How do you grip a protein surface that mixes oily side chains with charged and hydrogen-bonding ones? The oily parts need covering, yet any polar group buried along the way needs a partner to replace its water. That was the problem posed by this helical site on G-protein-signaling modulator 2, isoform X1, from Paramuricea clavata. All the structures and binding effects here were computed, not measured.

The target sequence was: MAAERRAYSNLGNAYVFQGKFDLATDCYKKTVNIAQSLKDRAVEAQASYSLGNTYTLLNNYEEACKNHLKHLEIAQELGDRIGEGRACWSLGNVNTSLGNHEIALEYATRHLEISKEVRGSILEYMSRLDFFHFVIGFDFRYSLKNMSIKLLTAVIRYI

The starting design, a 65-residue minibinder, was: DEEDFEDAFLSIVQEFADSDDDDIDLEAVAERVQERFGGYSNYDLQYIFMTIVAALKVYKEAKKQ

Computed backbone of the complex, before any changes:
């Protein structure tokens, strides 16, 4: 079962990079089922994260939200702060797409808080780069329309 | 280091933001992410990839308005 689980994970990753998101979803669902059967919470969380990402790429935000919530639940259970941060970013993104802006702000705030705790991590690096994604309460689209990426980078680094 | 990470990330965003195509070539973005961030775990690569895709979606949406 462990080798079968790894095979489905690898195949799912390959399908994502080919843009075959429906096939990737099928592979990750099988990975989740095997991880649950093995009672491997860490693999279940990782597979749920990947499944949530593929649902996001398919614009199925309701299913994406369910899977990212599962990822968050298990990350908290296991004390995985990096995973918790990734889950919060993902839930902020999905809830923004769903129009749930208050909920998205809560998750974006939690993502920022966690990123300050885990210095030298990918989360810390990403917190500055996520600025235009997590700026709730601004119509950031006006700023992007009139601003080059180079100017956005300068603004992000100033703040 | 953080500046090298930021430069790689923004280089990819700039490359695909400058395209006139309204659609994001997700396979090409994924290839660049794997190329520039090859030392990261798969889950960190997915995080980087999804963040770049989200940034590009916001940018392309804003340019349409």

Substitutions always refer to the binder. Each variant was built on the best design so far and compared with it, and its substitutions were kept only if it came out ahead.

With E to D at position 2 and Y to H at position 43, the complex was predicted to form about as readily. The shorter acid lost its salt bridge to the target's R128. Histidine still lay against the target's Q46 and Y49, but without tyrosine's hydrogen bond to the former. Apparently neither bond was essential.

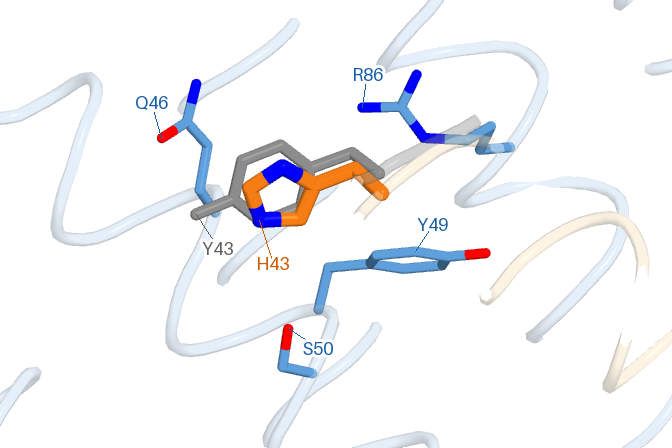
Y to H at position 43 near the target's Q46, Y49 and R86, with the old side chain gray, the new one orange and target residues blue. Dashes in these pictures mark polar contacts in a single prediction; the discussion ignores those that don't recur across predictions.

E to L at position 2 with M to Q at position 50 left predicted binding about as tight. Leucine touched the target's Y125 and R128 without a salt bridge. Glutamine, long and flexible like methionine, lost the target's T56 but kept L57 and W89 and hydrogen-bonded to the backbone of N53, perhaps offsetting its polarity.

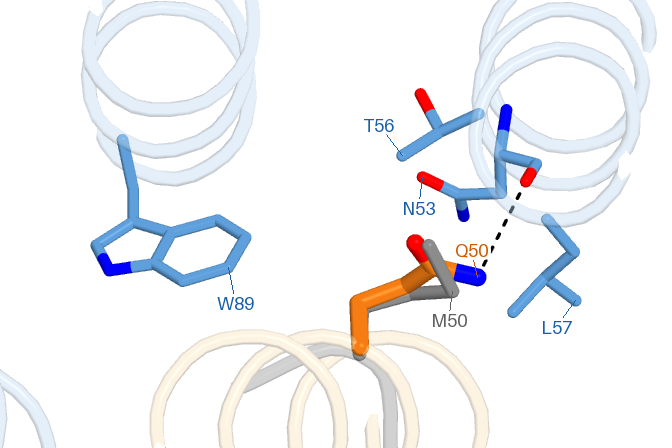
M to Q at position 50, with the target's N53, T56, L57 and W89.

With Y to F at position 43 and A to G at position 55, the modelled binder held on about as firmly. Removing the hydroxyl cost the hydrogen bond to the target's Q46, and the ring left Y49. Glycine only grazed the target's F132, where alanine had had no steady partner.

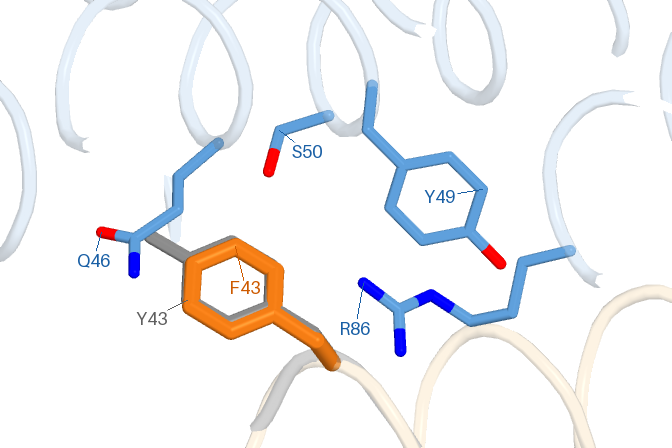
Y to F at position 43, with the target's Q46, Y49 and R86.

After E to D at position 6 and M to P at position 50, the complex was expected to form far less readily. Aspartate kept a salt bridge to the target's R128 but lost R157 and L129. Proline retained only N53 of methionine's target partners. Lacking a backbone NH, it may also have distorted the binder's third helix, though its effect was not isolated.

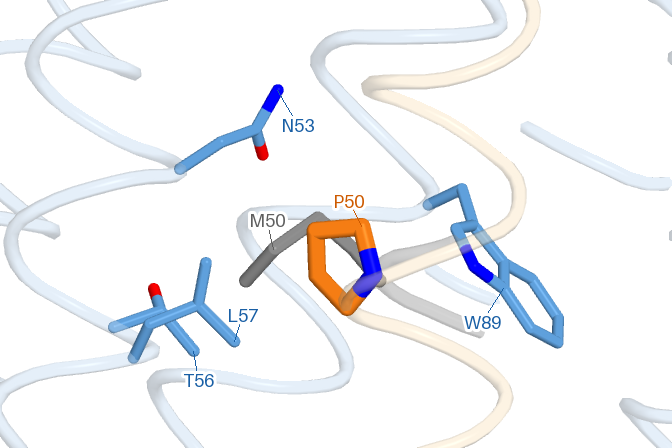
M to P at position 50, with the target's N53, T56, L57 and W89.

For E to I at position 2 and Y to V at position 40, computed binding hardly changed. Isoleucine rested on the target's Y125 and R128, while valine, in a loop, lost tyrosine's contact with the target's I122. That contact seemed dispensable.

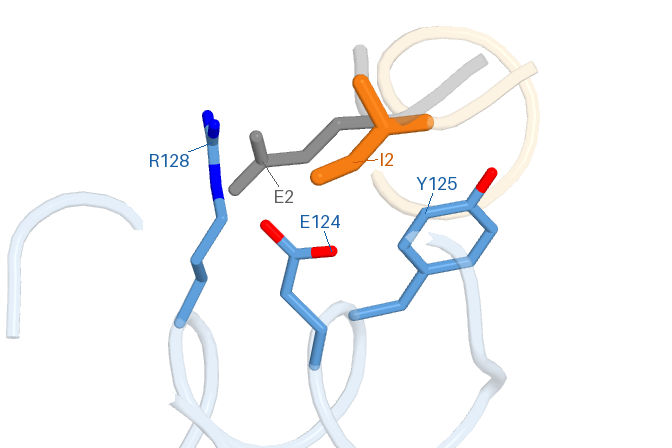
E to I at position 2, with the target's E124, Y125 and R128.

With Y to D at position 47 and A to F at position 55, the predicted hold was weaker. Tyrosine had nestled among the target's R86, W89, I122, L123 and M126, hydrogen-bonding to H111. Aspartate formed a salt bridge with R86 but abandoned most of that pocket. Phenylalanine reached the target's L129, L152 and I156, evidently without making up for the losses.

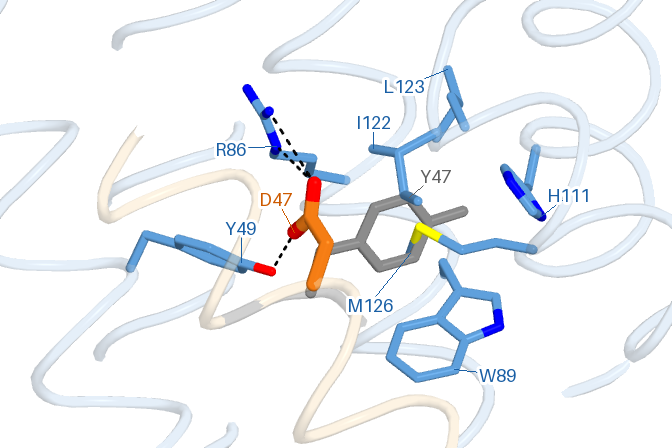
Y to D at position 47, with the target's R86, W89, H111, I122 and M126.

Given T to S at position 51 and A to F at position 55, the complex was predicted to form about as readily. Serine stayed against the target's W89, trading M126 for a hydrogen bond to D130. Phenylalanine met the target's F132, L152 and I156. Its being tolerated here suggested that aspartate had caused the previous setback.

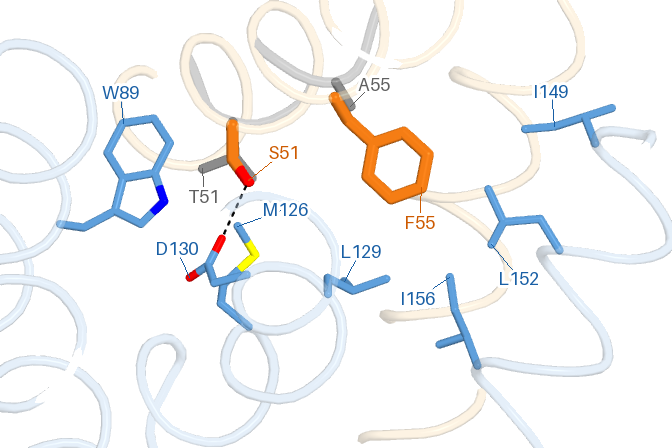
T to S at position 51 and A to F at position 55, with the target's W89, M126, D130, L152 and I156.

E to K at position 2 with E to S at position 27 gave much the same modelled affinity. Lysine put a positive charge beside the target's R128, and serine merely brushed the target's Q18 and G19. Tolerance of even a charge reversal suggested that the binder's tip contributed little.

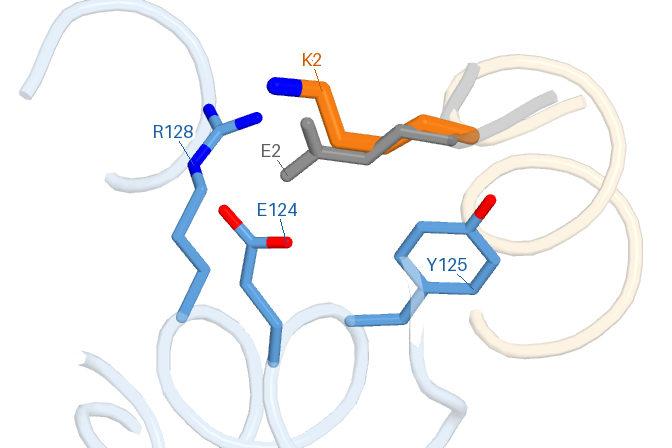
E to K at position 2, with the target's E124, Y125 and R128.

With Q to E at position 46 and A to Y at position 54, the computed grip was much weaker. Glutamate preserved hydrogen bonds to the target's S50 and N53, but may have buried an unpaired charge. Where alanine had touched the target's W89, tyrosine also reached T56, N93 and H133, possibly crowding the interface. Either could have been responsible.

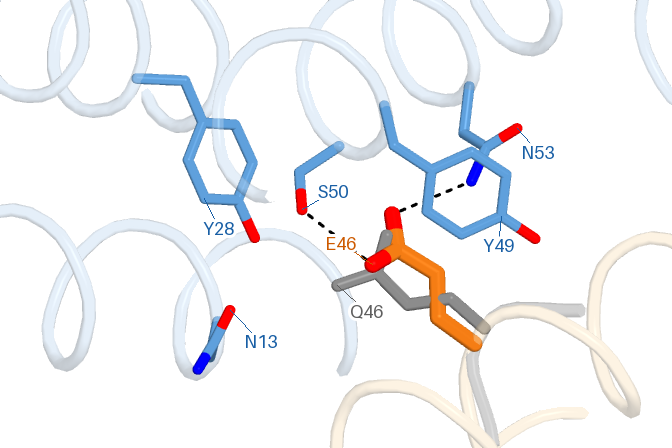
Q to E at position 46, with the target's Y28, Y49, S50 and N53.

After A to D at position 30 and A to G at position 54, complex formation was predicted to be far less favorable. Aspartate set a charge against the target's nonpolar F17. Glycine lost the target's W89 and scarcely reached H133. Both residues also favor helices less than alanine does, so the fold may have suffered too.

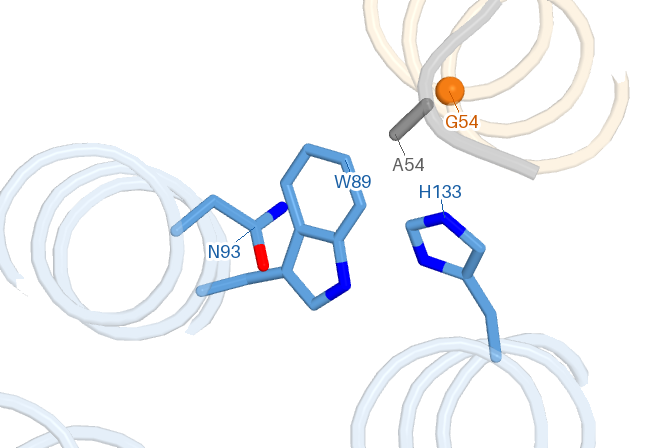
A to G at position 54, with the target's W89, N93 and H133.

F to V at position 9 with D to F at position 44 made predicted binding much looser. Valine lost the target's M126 and hardly reached L129. Phenylalanine kept the target's I122 but gave up aspartate's salt bridge to R86. Hydrophobic cover and a charge pair vanished together, so their costs could not be separated.

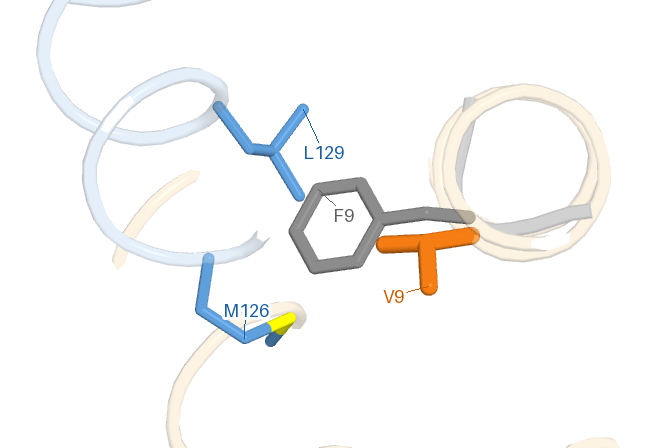
F to V at position 9, with the target's M126 and L129.

With Y to H at position 43 and Y to F at position 59, the modelled hold was about as firm. Histidine again touched the target's Q46 and Y49. Phenylalanine added the target's F132 and L152 to the existing I149 contact, so wider hydrophobic contact there brought no evident reward.

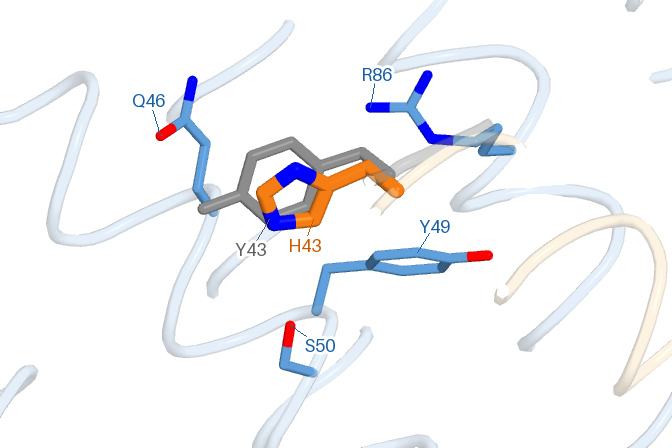
Y to H at position 43, with the target's Q46, Y49, S50 and R86.

Given L to K at position 26 and Y to E at position 43, the complex was expected to form more readily. Lysine, with its long hydrocarbon stem, preserved leucine's contacts with the target's F21 and L57. Glutamate stayed against the target's Q46 and Y49 and reached R86, whose positive charge may have suited it, although no salt bridge appeared. Both substitutions were carried forward in the new best design so far.

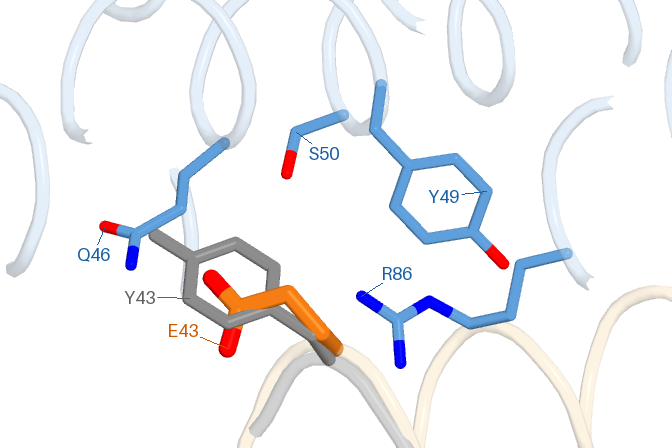
Y to E at position 43, with the target's Q46, Y49, S50 and R86.

E to D at position 2 with L to E at position 10 left computed binding about the same. This time aspartate retained the salt bridge to the target's R128. Glutamate lost the target's T153 but still touched L129, presumably through its carbon stem.

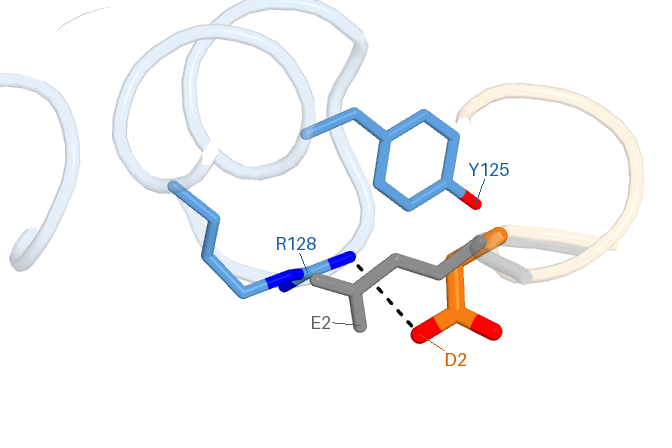
E to D at position 2, with the target's Y125 and R128.

With L to Q at position 45 and Y to L at position 47, the predicted grip was about as firm. Glutamine only skimmed the target's F17, which leucine had rested on. The new leucine at 47 lost the target's R86, H111 and L123 but kept W89, I122 and M126. Set beside the aspartate result, this suggested that nonpolar bulk mattered more there than tyrosine's hydroxyl.

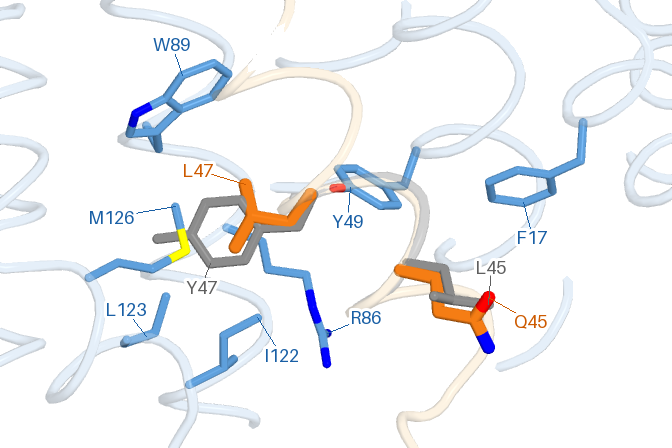
Y to L at position 47 and L to Q at position 45, with the target's F17, W89, I122 and M126.

After M to F at position 50 and A to Y at position 54, the complex was predicted to form far less readily. Phenylalanine turned toward the target's V16 and F21, leaving T56 and W89. Tyrosine also left W89, hydrogen-bonding to the backbone of the target's N93. The two rings may have been too bulky to sit beside that tryptophan.

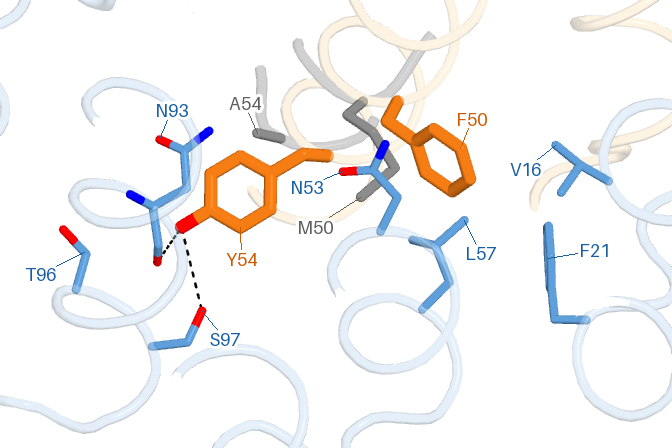
M to F at position 50 and A to Y at position 54, with the target's V16, F21, N53, L57 and N93.

L to K at position 45 with T to H at position 51 gave tighter predicted binding. Lysine kept contact with the target's F17. Histidine preserved threonine's contacts with the target's W89 and M126 while adding hydrogen bonds to W89 and D130. Serine had reached D130 without a gain, so combining bulk with hydrogen bonding may have mattered, though lysine could share the credit. Both substitutions were kept.

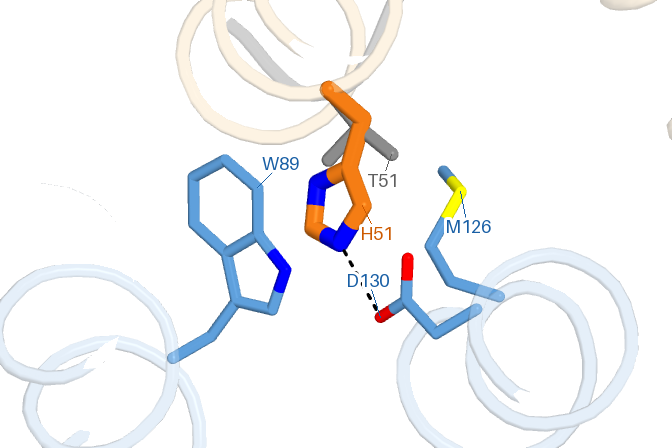
T to H at position 51, with the target's W89, M126 and D130.

That variant was the best overall, with a confidently modelled interface and far better predicted binding than the start. It carried K26, E43, K45 and H51.

Its sequence was: DEEDFEDAFLSIVQEFADSDDDDIDKEAVAERVQERFGGYSNEDKQYIFMHIVAALKVYKEAKKQ

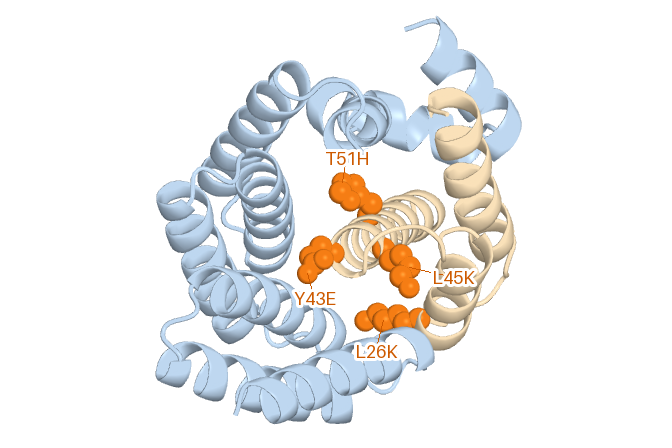
The final complex, with the target pale blue, the binder pale orange and side chains differing from the start as orange spheres.

So what did this target want? Substitutions came in pairs, so these lessons are inferences. The predictions favored an interface centered on the binder's third helix: a sizable, largely nonpolar residue at 47, a flexible methionine or glutamine at 50, histidine at 51 and alanine at 54, all around the target's W89. The best design also kept neutral glutamine at 46 for the target's S50 and N53, aspartate at 44 for R86, phenylalanines at 5 and 9 over M126 and L129, and alanine at 30 against F17.

The predictions also favored lysines at 26 and 45 and glutamate at 43, whose stems could lie against the target, while positions 2 and 55 tolerated variety. They argued against pairings that put proline or phenylalanine at 50, glycine or tyrosine at 54, or an acid at 30, 46 or 47, and against shrinking the binder's F9 while removing the charge of its D44.